# Reading a nanobody interface with the UPF0434 protein KJ682_01630

The starting design is a 124-residue nanobody modelled with all three CDR loops against KJ682_01630, a bacterial UPF0434 protein. Every structure and outcome here comes from computation, not from measurement.

Target: MLDPKLLEILACPACRQPVTPDEAHAWLYCRKCAVRYRVEDGIPIMLVEEAEKWDPAREQAGPGTQDREQG

Starting nanobody: QVQLQESGGGLVQAGGSLRLSCTVSGRIDYMAEVGWFRQAAGKGREFVAAMLWSVGYTYHTDSVKGRFTISKDSAKNTMYLQMNSLKPEDTAVYYCAHSDSIGSRRRPSYYINWGQGTQVTVSS

The predicted pose of the binder on its target:
Amino acid sequence: MLDPKLLEILACPACRQPVTPDEAHAWLYCRKCAVRYRVEDGIPIMLVEEAEKWDPAREQAGPGTQDREQG
Amino acid sequence: QVQLQESGGGLVQAGGSLRLSCTVSGRIDYMAEVGWFRQAAGKGREFVAAMLWSVGYTYHTDSVKGRFTISKDSAKNTMYLQMNSLKPEDTAVYYCAHSDSIGSRRRPSYYINWGQGTQVTVSS
């Protein structure tokens, strides 16, 4: 879980808007750019080239529409 | 332009301790990352530890976790690497480096400014 004070300063490296974590703090979402950034070993990976496209409509589809995480 | 200078390297026996310093000059982004890498003879550069410069959040590679501590003296714009319980495999040239992006350990090419390096030699 990320420190709340760290979360307050994190910004999308592309647009500089605040990012929003998911409940598990595994991903950080930028609504403006429609992307998400991974949190790896407690470290936000705020690299534009590592951003993953994020489509909210796919969150409502079956389990195979995103990465292969369980759960 | 950001410039970095390392100091504090030397020869130390296994089990010993050493503290490296990295003095940073120039303007640094609030999302910046400053870190330590090392390069053993005949090998590529390996990430050691890094700090998110504005908030002091730190992280380490698994092989040094618990033995090395990264810290900063903001008044001196100096980052430190305290190395304890040193092993012969810690022998390398140690570099400090700067990136404008958090998490750049995944892409070392994002580290755009590098110091000249300081040798650490751990004898058995």

Numbering runs sequentially along each chain and follows no antibody scheme.

In CDR1, D29 forms a salt bridge with target R16, Y30 rests against the same arginine, and M31 meets target L10 and M46. In CDR2, V55, Y57 and Y59 cover target I9, L6 and I43 respectively, and Y57 also hydrogen-bonds to the backbone of target G42.

CDR3 follows a hydrophobic target loop, where binder I102 makes a main-chain hydrogen bond with target M46. Binder R105, R106 and R107 pair with the flanking target acids E40, D41, E49 and E50.

Each design is compared with the parent, the best design up to that point.

## G103F

Binder G103, in CDR3, grazes target I43, P44, I45 and L47. Swapping it for phenylalanine is predicted to be harmful. The design has no reliable pose, so the reason is an inference: a ring may not fit where the two loops run close together.

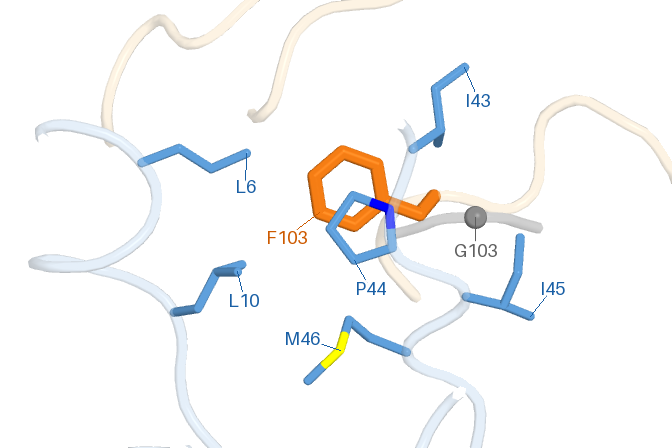
G103F near target I43 to M46, with the old residue in gray, the new in orange and target residues in blue. Only one of the repeated predictions is pictured each time, with dashes for its possible hydrogen bonds; the text goes by what most predictions agree on, which may be fewer bonds.

## Y110L

Binder Y110, also in CDR3, lies against target L47. A leucine here is predicted to be harmless, though no gain, so the parent stays. L110 only brushes target L47 and E49, which suggests that the aromatic packing is dispensable.

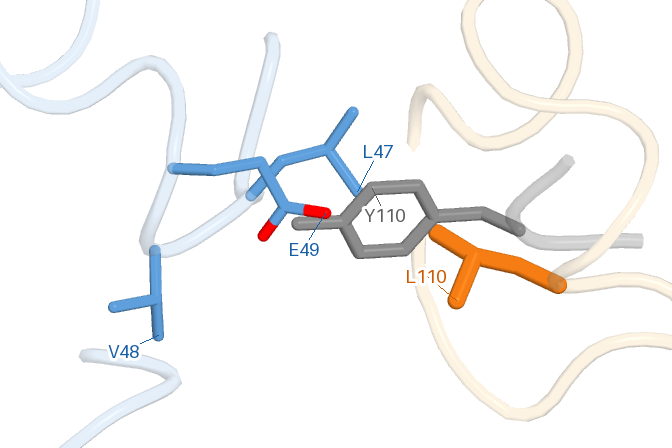
Y110L beside target L47, V48 and E49.

## Y30K

Lysine replaces binder Y30, the CDR1 ring resting on target R16. The design ranks about level with the parent and is not kept. K30 makes only slight contact with target I9. Elsewhere, binder S101 gains a hydrogen bond to the backbone of target M46, while binder I102 loses its packing there. These shifts may roughly cancel.

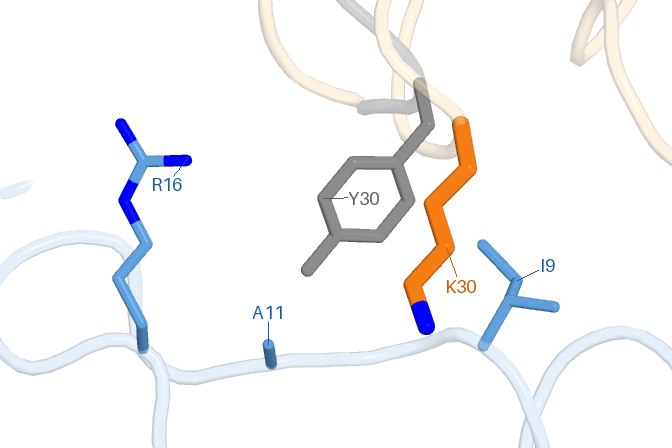
Y30K with target I9, A11 and R16.

## G103N

This swap puts a modest polar side chain, asparagine, at binder G103 beside target I43 to I45. The design ranks lower and cannot be placed with confidence. The difficulty at this position apparently extends beyond large rings.

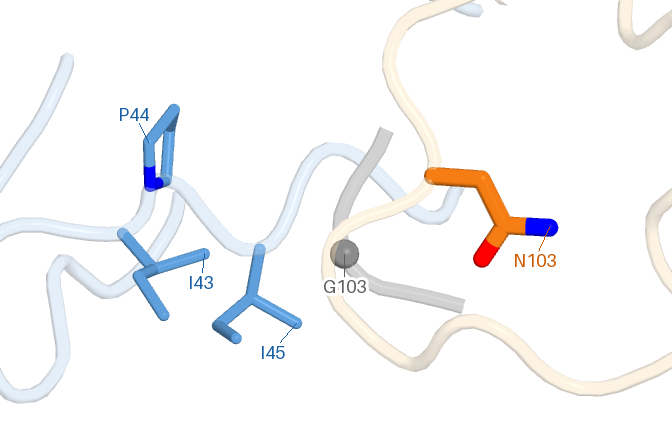
G103N next to target I43, P44 and I45.

## G103T and S104I

Binder G103 becomes threonine, and its neighbour S104, which lightly touches target L47, becomes isoleucine. The result is expected to be a weaker binder, and its pose is uncertain. Two β-branched residues may restrict the CDR3 backbone, although their effects cannot be separated.

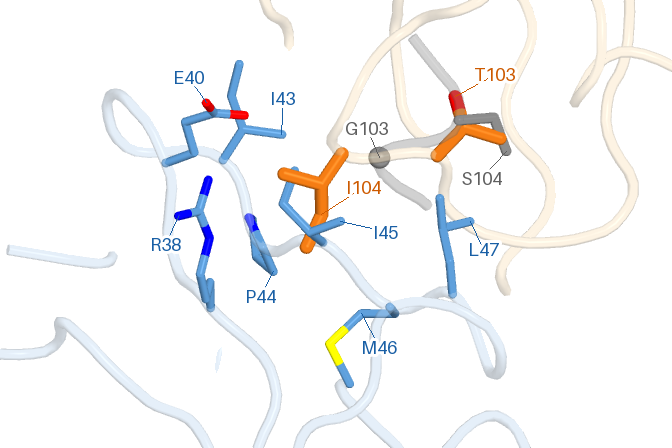
G103T and S104I, laid onto the parent's pose, near target E40 and I43 to L47.

## G103Y

Tyrosine takes the place of binder G103 along the target's hydrophobic loop. This is predicted to impair binding, and no dependable pose emerges. As with phenylalanine, lack of room is a plausible cause.

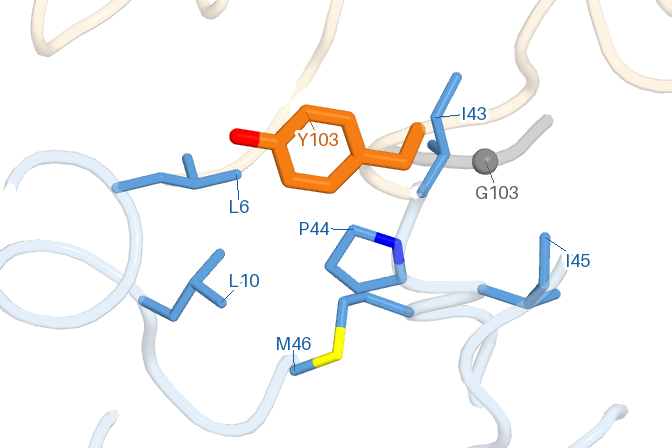
G103Y with target L6, L10 and I43 to M46.

## R106Q and R107H

In CDR3, R106 bridges to target E40 and E50 and leans on target I45. Binder R107 bridges to target E49 and E50 and covers target L47. Changing them to glutamine and histidine is predicted to be harmful, leaving no trustworthy pose. Removing two positive charges from an acidic patch is the likely cost, but neither swap is tested alone.

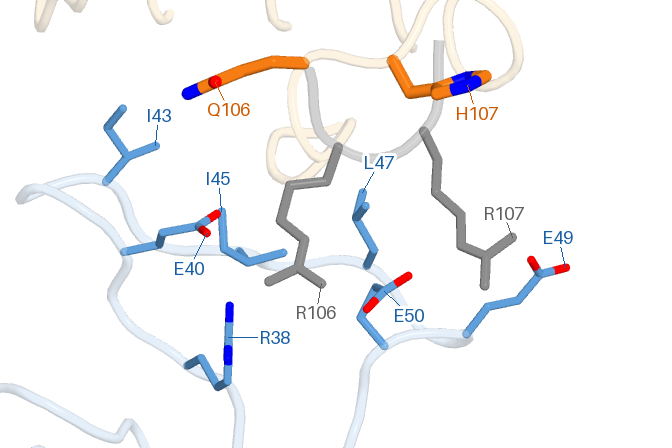
R106Q and R107H, laid onto the parent's pose, facing target E40, I45, L47, E49 and E50.

## S54D and R106L

Binder S54, a CDR2 residue skimming target I9, becomes aspartate, while leucine replaces binder R106, the partner of target E40 and E50. The design ranks lower and has no clear placement. Both swaps make the binder more negative, which may suit this acidic target poorly; either could be responsible.

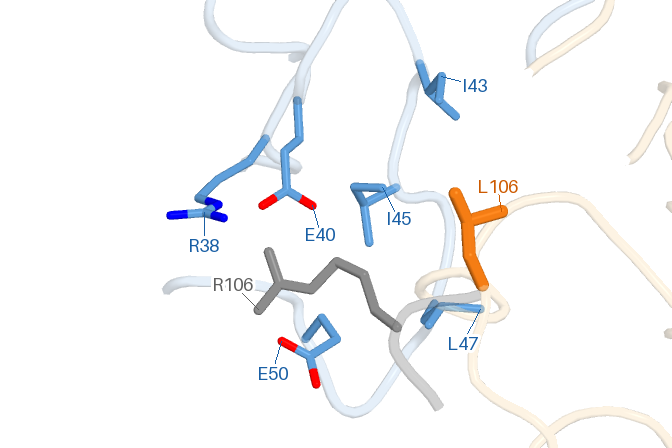
R106L, laid onto the parent's pose, near target E40, I45 and E50.

## S101K and R106Y

Binder S101, at the fringe of target M46 and L47, becomes lysine, and the salt-bridging binder R106 becomes tyrosine. Together they are predicted to be harmless, and the parent is retained.

K101 now packs against target L47 and Y106 against target I43, while binder Y57 gains packing with target G42. Arginine at 106 is therefore replaceable in this setting. New packing may offset the lost bridges, and the lysine preserves the net charge.

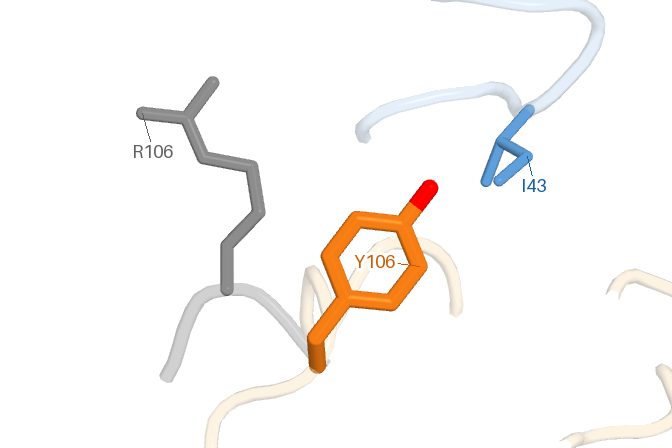
R106Y beside target I43, with the parent laid onto the new pose.

## Y110E

Glutamate replaces binder Y110 over target L47. The swap is predicted to impair binding, and the pose becomes unreliable. Since leucine is tolerated here, repulsion from nearby target E49 is a likelier explanation than loss of the ring.

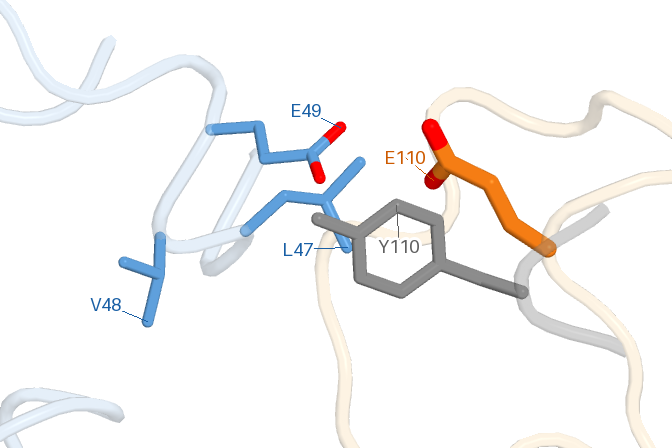
Y110E, laid onto the parent's pose, with target L47, V48 and E49.

## G103D

Binder G103, close to target I43, P44 and I45, becomes aspartate. This design is expected to be a weaker binder and lacks a convincing pose. Beyond any crowding, burying a carboxylate against nonpolar residues probably carries a desolvation cost.

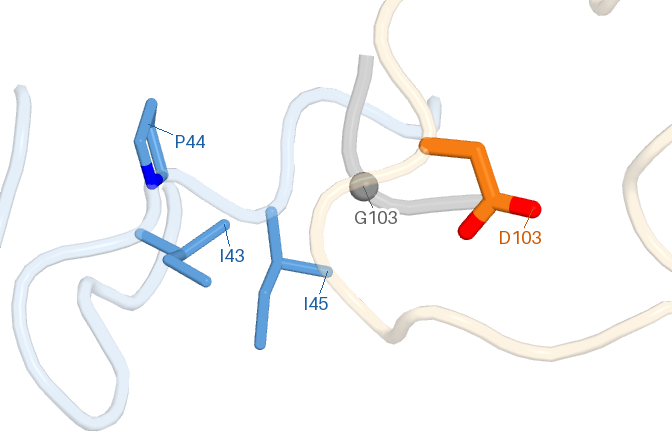
G103D alongside target I43, P44 and I45.

## D29N and Y59E

Asparagine replaces binder D29, which pairs with target R16, and glutamate replaces binder Y59, which covers target I43. The pair is predicted to be harmful, with no secure placement. One swap removes a complementary charge and the other puts an acid by a hydrophobic residue, so either may account for the drop.

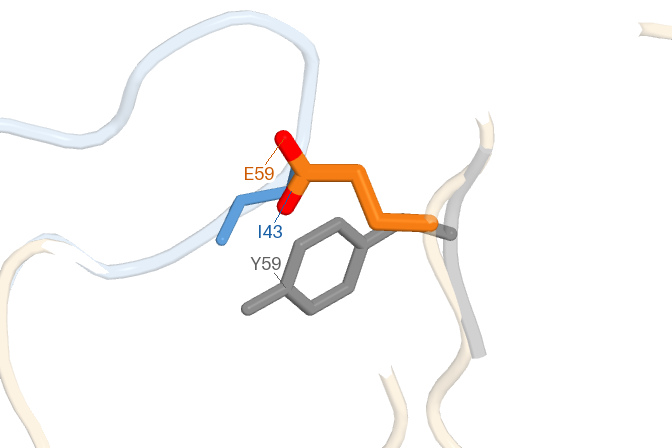
Y59E, laid onto the parent's pose, next to target I43.

## G103I and Y110N

Binder G103, beside the target loop, becomes isoleucine, and binder Y110, on target L47, becomes asparagine. The design ranks lower, and its contacts cannot be read reliably. Losing the glycine could be enough, given the single swaps there, so this says little about N110.

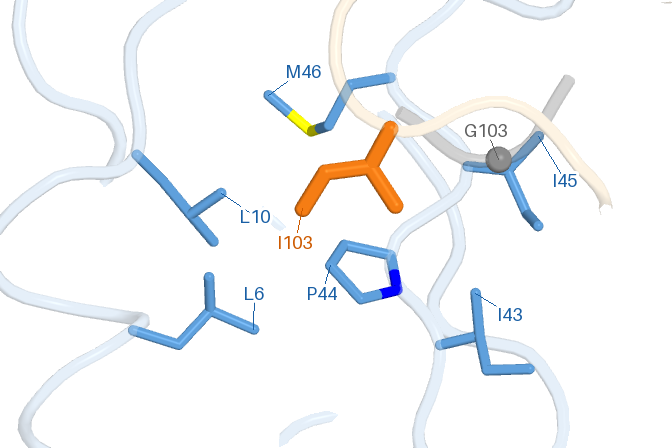
G103I near target L6, L10 and I43 to M46.

## S104W

Binder S104 has only glancing contact with target L47. Tryptophan here is predicted to impair binding and yields no well-defined complex. The indole may be too bulky for this part of CDR3, despite the hydrophobic surface nearby.

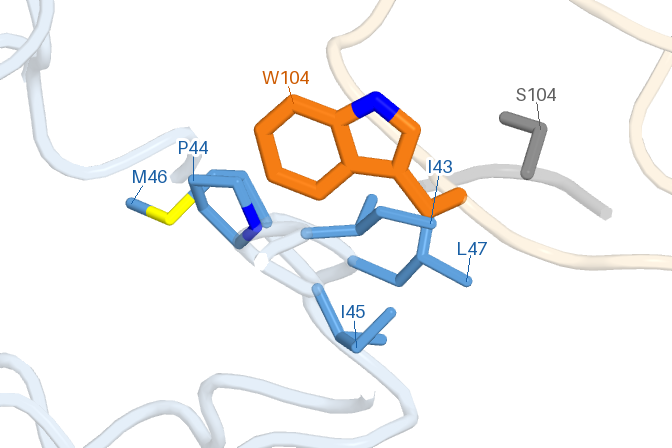
S104W, laid onto the parent's pose, along target I43 to L47.

## S101F and Y110K

Phenylalanine replaces binder S101, which scarcely reaches target M46 and L47, and lysine replaces binder Y110 on target L47. The design is expected to be a far stronger binder and becomes the new parent.

F101 packs against target P13 and L47. K110 keeps contact with target L47 and adds a salt bridge to target E49. The ring probably buries surface that serine leaves open, while lysine offers both an aliphatic stem and a complementary charge. That reading agrees with Y110L and Y110E, but neither swap can be credited alone.

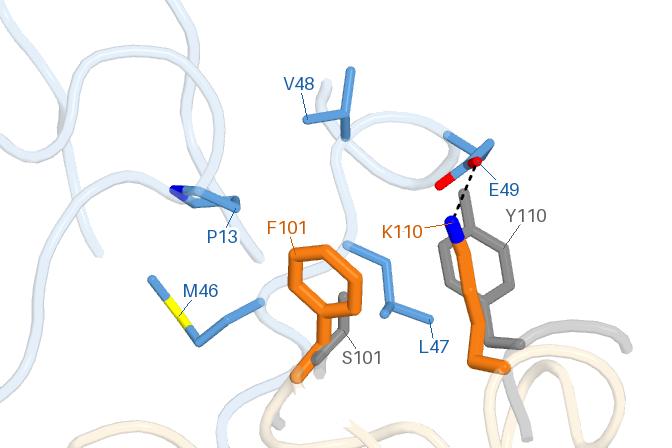
S101F and Y110K with target P13, M46, L47 and E49.

## L52I

In the new parent, binder L52 in CDR2 sits against L6 on a target helix. Swapping it for isoleucine is predicted to be helpful, and the change is kept. I52 touches the same target leucine, so the contacts do not explain the gain; the different branching may simply fit better.

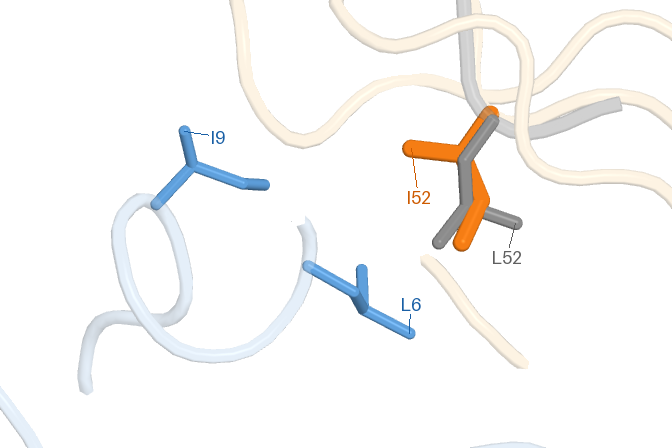
L52I beside target L6 and I9.

## The final design

The best design carries L52I, S101F and Y110K. It ranks far higher than the start, and its interface is predicted with confidence.

Final nanobody: QVQLQESGGGLVQAGGSLRLSCTVSGRIDYMAEVGWFRQAAGKGREFVAAMIWSVGYTYHTDSVKGRFTISKDSAKNTMYLQMNSLKPEDTAVYYCAHSDFIGSRRRPSKYINWGQGTQVTVSS

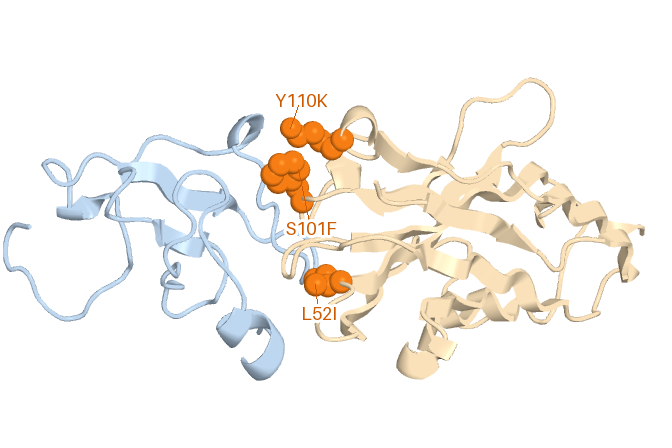
The whole final complex, with the target in pale blue, the binder in pale orange and the side chains changed by L52I, S101F and Y110K as orange spheres.

## What this target wants from a binder

The predictions favor a CDR3 that lies closely along the target's hydrophobic loop. Binder I102 hydrogen-bonds to the backbone of target M46, and a large nonpolar side chain at binder 101 spans target P13 and L47. Positive residues border this core: binder R106 and R107 serve target E40 and E50, and binder K110 serves target E49.

On the helical side, binder M31, I52, V55 and Y57 supply nonpolar surface for target L6, I9 and L10, with isoleucine preferred over leucine at 52. The best model also keeps an acid at binder 29 for target R16 and an aromatic at binder 59 for target I43, though these two are only tested together. The starting tyrosines at binder 30 and 110 appear replaceable.

The predictions disfavor every replacement tried for binder G103, as well as tryptophan at 104, glutamate at 110 and paired swaps that strip positive charge from CDR3. They favor keeping binder 103 and 104 small, adding hydrophobic bulk where there is room, and meeting the target's acids with positive side chains.